The target was a condensation domain-containing protein from Micromonospora.

Target sequence: MRYLEPPEVDLFLQDLRDGPSRRFRRVVVRYASDGISVDSLAAAQQRLIDDVPELADRVRRDQGGWRYEPCPVAPEVYVETHQIDIEDEAARTRLNLERDRPLDPVMGPLIRISVLRYRSGDAHLLLALHELAARMRSSRAVMRSLLAVATPVSPPAG

Starting minibinder: MILEVPIDGADIDVFVLPLPDGRLVPAIIEDDDSPFDILDVRAEVDGNTLRVTRNSVRVDVRLDGPYSATALDRDGNPLPRPVRVHA

Backbone model:
């Protein structure tokens, strides 16, 4: 837990001023075949948080100014499972909605990992990383860390 | 291994993941700075050949080694434009 530095305050106040929390970085991955292990992604997220604790924080105000503090709800991997093909128009709609879902630094946390699973085991993996957090770790570097430990979901009957 | 695959006027970022059983799984990466839309792109791996499709255009890429890849035409001949490979 620490106070925001002056450049971080400037960025945060711009985020508040611009309206619906649009100052976040996005990375989208199309992962072919066999799906993505949510457990592996959750473990990778925890390792990222161990390295950069602010990922699991929110921004709050006190007498001393704006500060990072632990978000009361721990970051979790958000998962949707759809009985559609990844090529369906409905899948395009779900991806665009999730890709544009705001990331609010006041509510926290500053990172969101989303998995949209489809019929064939194909998936979209999405990262939203608030620009405050992106200053500490680039969104592409974070996604590479996730992919390095991601494994396909093995069907129980397979 | 990360490849920049030139196709249909853009370089497509593809992460190729080795699984413990020896299979290779492609993952297409789009960030805010990418000149393409992930919804327009597909990738698959067959043996040591990565196939990338953007809209209706296809490029096959032979994975020659951990830091080497060659783009191929439909006849299997090397294309003149190189594939950039990153560790």
């Amino acid at each position: 837990m620490r106070y925001l530095e002056p450049p971080e305050v400037d960025l945060f106040l711009q985020d508040l001023r611009d309206g619906p929390s649009r100052r976040f970085r996005r990375v989208v991955v199309r992962y072919a075949s066999d799906g993505i292990s949510v457990d592996s992604l959750a473990a990778a997220q925890q390792r990222l948080i161990d390295d950069v604790p602010e990922l699991a924080d929110r921004v709050r105000r006190d007498q001393g100014g704006w500060r990072y503090e632990p978000c009361p709800v721990a970051p979790e991997v958000y998962v949707e499972t759809h009985q559609i093909d990844i090529e369906d128009e409905a899948a395009r709609t779900r991806l665009n909605l999730e890709r544009d879902r705001p990331l609010d630094p006041v509510m926290g946390p500053l990172i969101r990992i989303s998995v949209l699973r489809y019929r064939s085991g194909d998936a979209h993996l999405l990262l939203a990383l608030h620009e405050l957090a992106a200053r500490m770790r680039s969104s592409r570097a974070v996604m590479r860390s996730l992919l390095a430990v991601a494994t396909p979901v093995s069907p129980p009957a397979g | 291994m990360i490849l920049e695959v030139p196709i249909d006027g853009a370089d497509i970022d593809v992460f190729v993941l080795p699984l413990p059983d020896g299979r290779l799984v492609p993952a297409i990466i789009e960030d805010d700075d990418s000149p393409f839309d992930i919804l327009d792109v597909r990738a698959e791996v067959d043996g040591n050949t990565l196939r990338v499709t953007r809209n209706s255009v296809r490029v096959d890429v032979r994975l020659d080694g951990p830091y080497s890849a060659t783009a191929l035409d439909r006849d299997g001949n090397p294309l003149p434009r190189p594939v950039r490979v990153h560790a």

All structures and binding changes were computed predictions, not laboratory measurements.

## Round 1: L17M+D32N+I38V

The binder substitutions L17M+D32N+I38V ranked worse than the start. N32 gave up the aspartate's salt bridges to target R25 and R26, hydrogen bonding instead to target E131 and the R23 backbone. M17 exchanged target Y31 for R144, V38 kept only target V29, and binder I28 lost its backbone bond to target R30. The lost charge was a plausible cause, though not an isolated one.

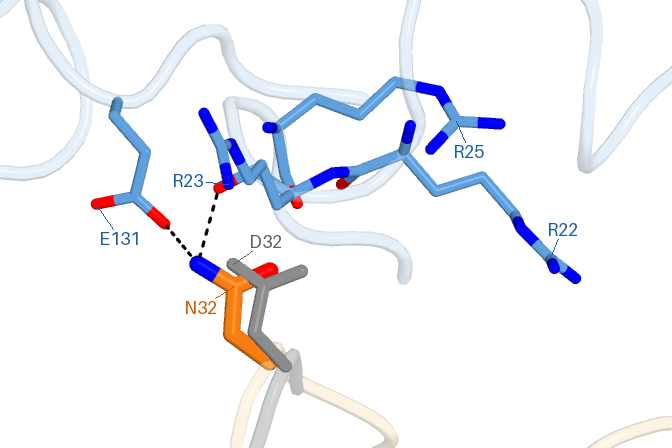
D32N near target R22, R23, R25 and E131, with the old binder laid onto the new pose (old side chain gray, new orange, target residues blue). In every panel, a dashed line is a polar contact in that particular model; a bond that most other predictions lack is treated as absent in the text.

## Round 2: E30M

With E30M, predicted affinity decreased. Methionine preserved the backbone hydrogen bond to target V28 but could not replace the salt bridge to target R99, suggesting that the charge contributed beyond strand pairing.

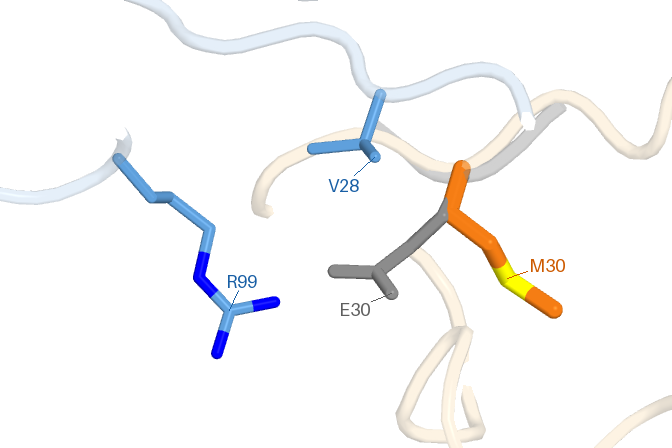
E30M with target V28 and R99.

## Round 3: A27V+D37E

A27V+D37E was computed to be unfavorable. On the binder's third strand, valine settled against target V29, Y31 and L147, where alanine had only grazed the surface. Binder loop residue 37 traded a marginal contact with target R99 for one with R92. These contacts did not explain the decline.

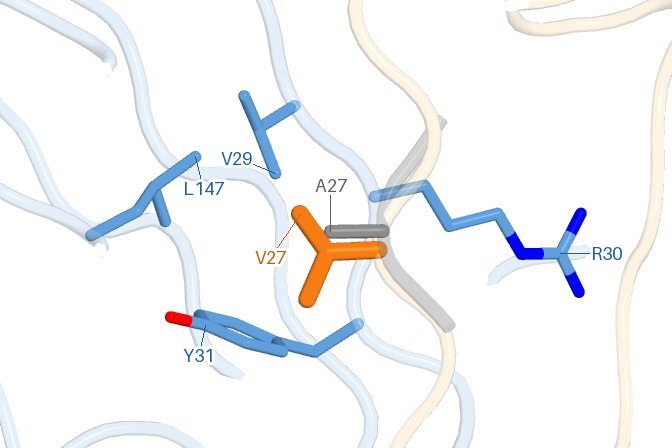
A27V with target V29, R30, Y31 and L147.

## Round 4: D32G

D32G was predicted to diminish binding sharply. Glycine merely brushed target R25, losing the salt bridges to R25 and R26 and the hydrogen bond to the R26 backbone. Binder I28 also lost its backbone bond to target R30. The aspartate probably anchored its loop to this basic patch, and glycine may have added flexibility.

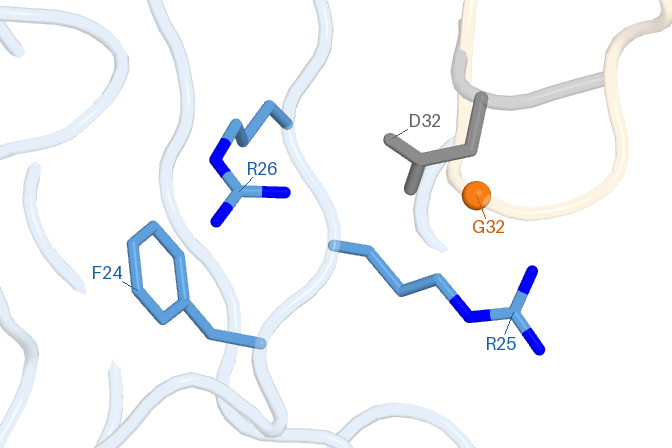
D32G with target F24, R25 and R26.

## Round 5: D32Q+L39K+V41A

D32Q+L39K+V41A was expected to reduce affinity. Q32 hydrogen bonded to the backbone of target F24 and R26 but formed no salt bridges. K39 lost leucine's contact with target L95 and put a positive charge beside target R92, while A41 dropped a faint contact with target R30. Either electrostatic change could have hurt.

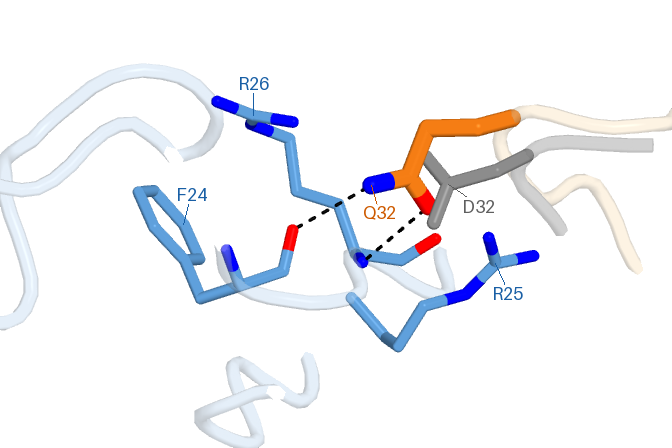
D32Q with target F24, R25 and R26.

## Round 6: D32W+I38Y

D32W+I38Y ranked far worse. The binder shifted, with W32 lying against target R23 instead of R25 and R26, and Y38 leaving target V29 and R30 for L95. Lost charge and added bulk may both have disturbed the pose.

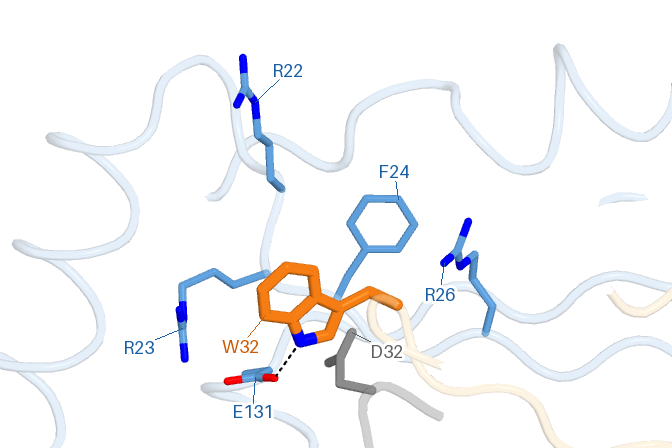
D32W near target R22, R23, F24, R26 and E131, with the old binder laid onto the new pose.

## Round 7: I2F+S68A

I2F+S68A was computed to be favorable and replaced the start as the running best. F2, on the first strand, rested against target R144 as isoleucine had, and binder P26 gained a backbone hydrogen bond to target A32. Binder position 68 made no steady contact before or after, so an aromatic ring beside arginine was the likelier explanation, although neither substitution was tested alone.

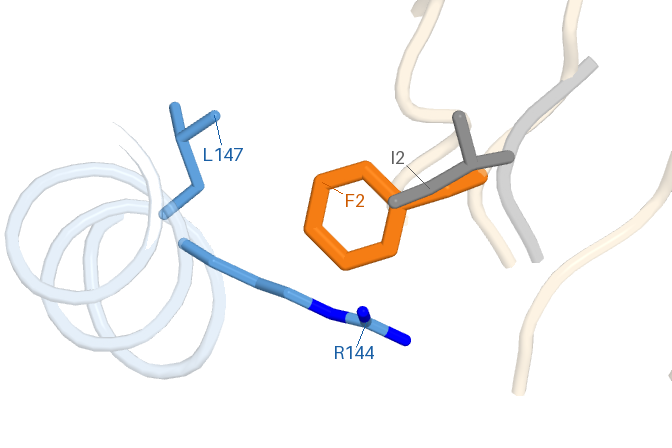
I2F with target R144 and L147.

## Round 8: L39F

L39F left predicted affinity essentially unchanged and was not kept. The ring retained leucine's contacts with target helix residues R92 and L95 and added A91 and H124, while binder D37 gained a salt bridge to target R92. The extra contacts brought no evident benefit.

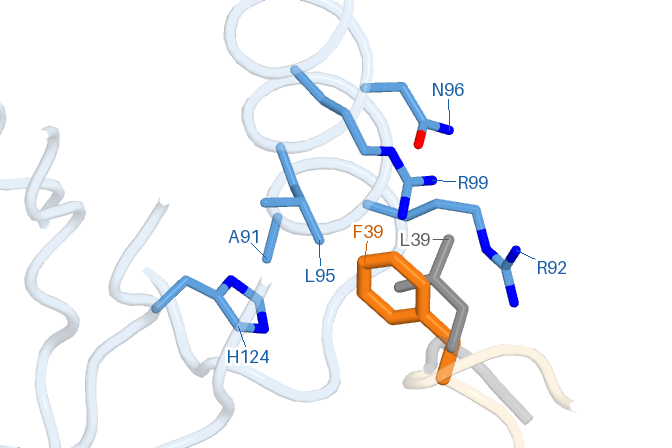
L39F with target A91, R92, L95 and H124.

## Round 9: D13I+L17W+E30L

Under D13I+L17W+E30L, predicted affinity decreased steeply. I13 and L30 forfeited salt bridges to target R140 and R99, respectively, and W17 moved from target Y31 to T151 and P152. Binder P26 lost its bond to target A32, and binder D32 its bridge to target R25. Removing acids from an arginine-rich interface was probably costly, but the tryptophan may have contributed.

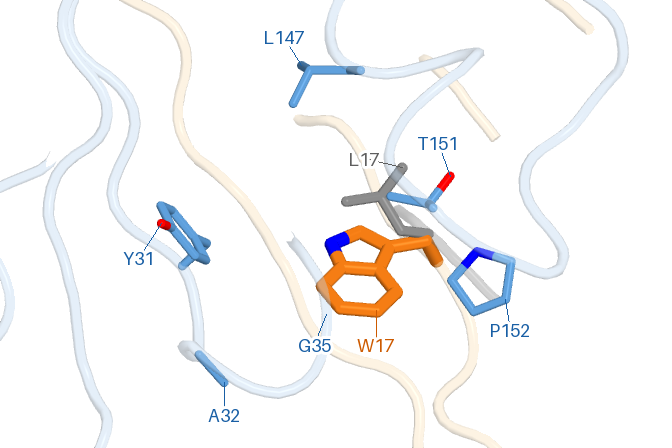
L17W with target Y31, L147, T151 and P152.

## Round 10: D31Y+L39W+A87Q

D31Y+L39W+A87Q was predicted to boost binding and became the running best. Binder Y31 replaced a salt bridge to target R140 with packing against V27, R140 and M143, while binder D33 took over the charge pairing. W39 extended leucine's footprint to target A91 and H124, and binder F2 reached target L147, although the bond from binder P26 to target A32 disappeared. Terminal Q87 made no steady contact, pointing to the aromatics as the likely contributors.

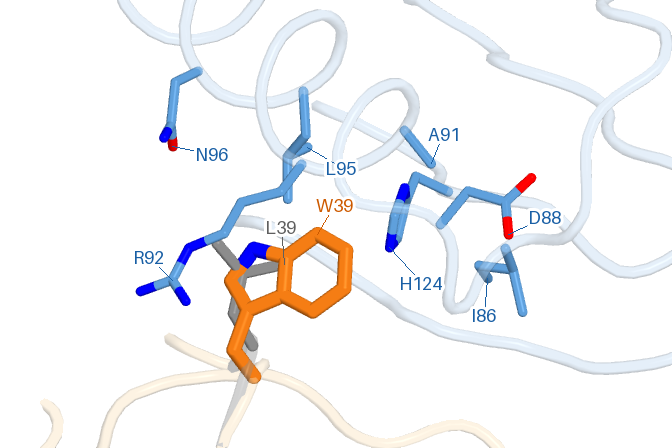
L39W with target A91, R92, L95 and H124.

## Round 11: Y31D+W39F

Y31D+W39F ranked worse than the running best. D31 reclaimed the target R140 salt bridge from binder D33 but lost target M143, and F39 no longer reached target A91. Since binder Q87 remained, this supported the value of the aromatic pair without separating its members.

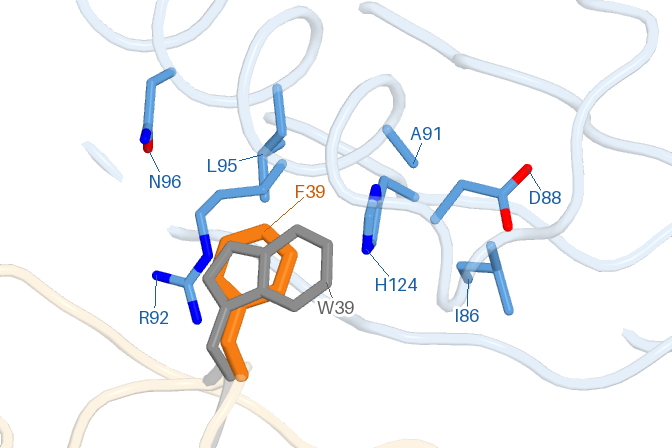
W39F with target A91, R92, L95 and H124.

## Round 12: Y31S+D32S+R42F

Y31S+D32S+R42F was computed to be strongly unfavorable. S31 surrendered tyrosine's packing against target V27, R140 and M143. S32 retained the backbone bond to target R26 but lost the R25 salt bridge. F42 relieved a like-charge approach to target R30 while sacrificing the bridge to target E87. Several losses probably added up.

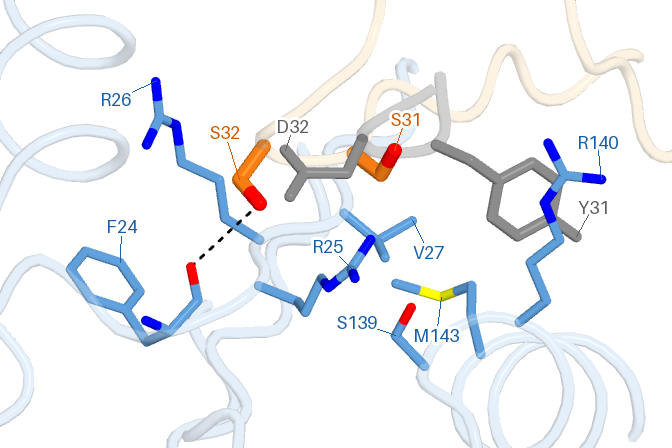
Y31S+D32S with target R25, R26, V27, R140 and M143.

## Round 13: I38Y

On its own, I38Y was expected to reduce affinity. Tyrosine kept isoleucine's contacts with target V28 and R30, reached L95 and hydrogen bonded to H124, while neighboring binder W39 lost target A91. The rings may have competed for space, but the contacts gave no clear explanation.

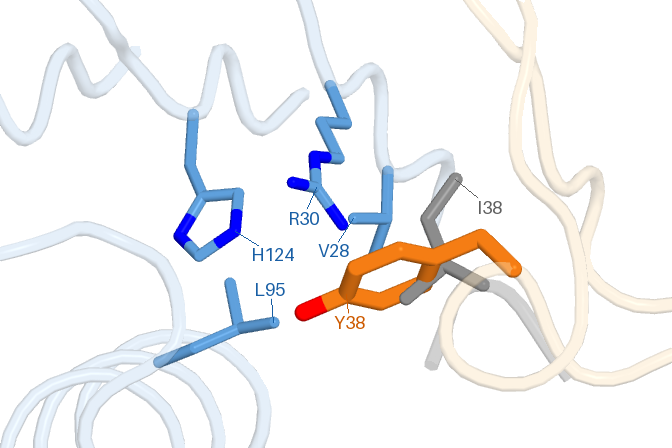
I38Y with target V28, R30, L95 and H124.

## Round 14: L17K+I38R

L17K+I38R was predicted to diminish binding greatly. K17 left target G35, I36 and T151 for P152 and the A150 backbone. R38 lost target V28 and R30 without finding another steady partner, and binder E30 lost its bridge to target R99. A positive charge seemed poorly suited to these arginine-rich surroundings, though the lysine's share was unknown.

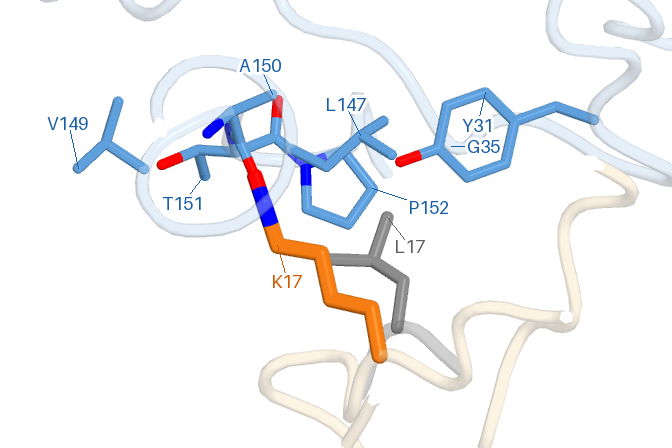
L17K with target G35, A150, T151 and P152.

## Round 15: R23Q+I29Y+I38L

R23Q+I29Y+I38L ranked far worse. Binder position 23 still only skimmed target S33. Y29 added target V27 and M143 to isoleucine's V29 and L147 contacts, whereas L38 lost target V28. Binder D33 also lost its bridge to target R140, and binder F2 its contact with target L147. Extra bulk on the pairing strand or altered branching in the loop may have spoiled the fit.

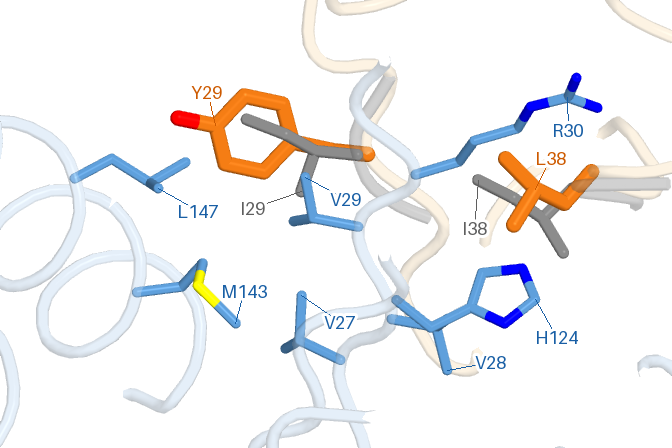
I29Y+I38L with target V27, V28, V29, R30, M143 and L147.

## Round 16: L17Y

With L17Y, predicted affinity increased, giving a new running best. On the binder's second strand, tyrosine kept leucine's contacts with target G35 and I36, exchanged T151 for A150, and hydrogen bonded to the target A32 backbone. Adding a polar anchor while preserving packing probably helped. Methionine, tryptophan and lysine, each tried alongside other substitutions, had not made that bond.

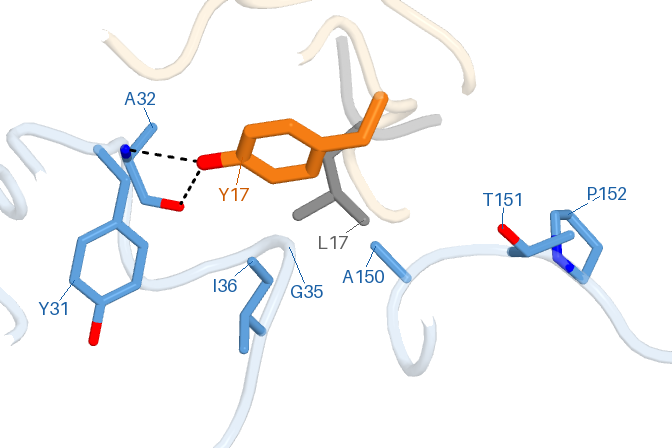
L17Y with target A32, G35, I36, A150 and T151.

## What the predictions favored

The overall best carried I2F+L17Y+D31Y+L39W+S68A+A87Q. It ranked far better than the start, and its interface was predicted with confidence.

Final sequence: MFLEVPIDGADIDVFVYPLPDGRLVPAIIEYDDSPFDIWDVRAEVDGNTLRVTRNSVRVDVRLDGPYAATALDRDGNPLPRPVRVHQ

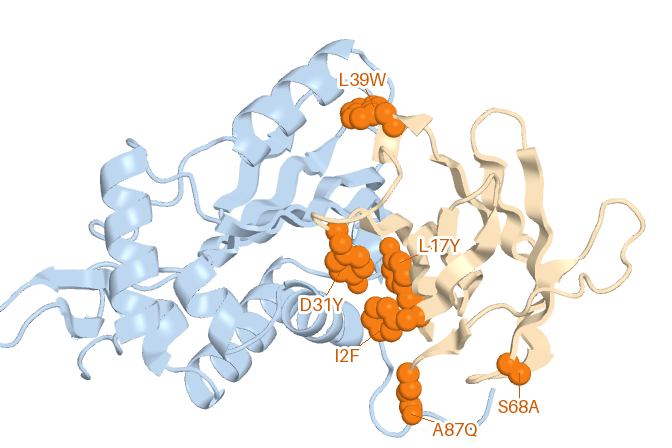
The final complex, with the target pale blue, the binder pale orange and side chains differing from the start as orange spheres.

The predictions favored a binder strand paired with the target's, joining the backbones of binder I28 and E30 to target R30 and V28. Beside it, binder I29 and F15 covered target L147, and binder I38 lay across target V28 through R30. Aromatics suited the flanks: binder F2 at target R144 and L147, Y17 at target A32, Y31 at target V27, R140 and M143, and W39 at target A91, R92, L95 and H124. Of these aromatic gains, only Y17 was isolated.

The target's arginines called for acids, most clearly binder D32 at target R25, along with D13 and D33 at target R140. Glutamate was also preferred at binder position 30, although its bridge to target R99 was absent from the final model. Binder R42 supplied the countercharge to target E87.

The predictions argued against neutralizing binder E30 or D32, replacing I38, or putting positive charge at binder positions 38 and 39, though some of that evidence came from combined substitutions. Extra bulk at binder positions 27 and 29 also appeared only in lower-ranked combinations, so additional contact alone was a poor guide to predicted affinity.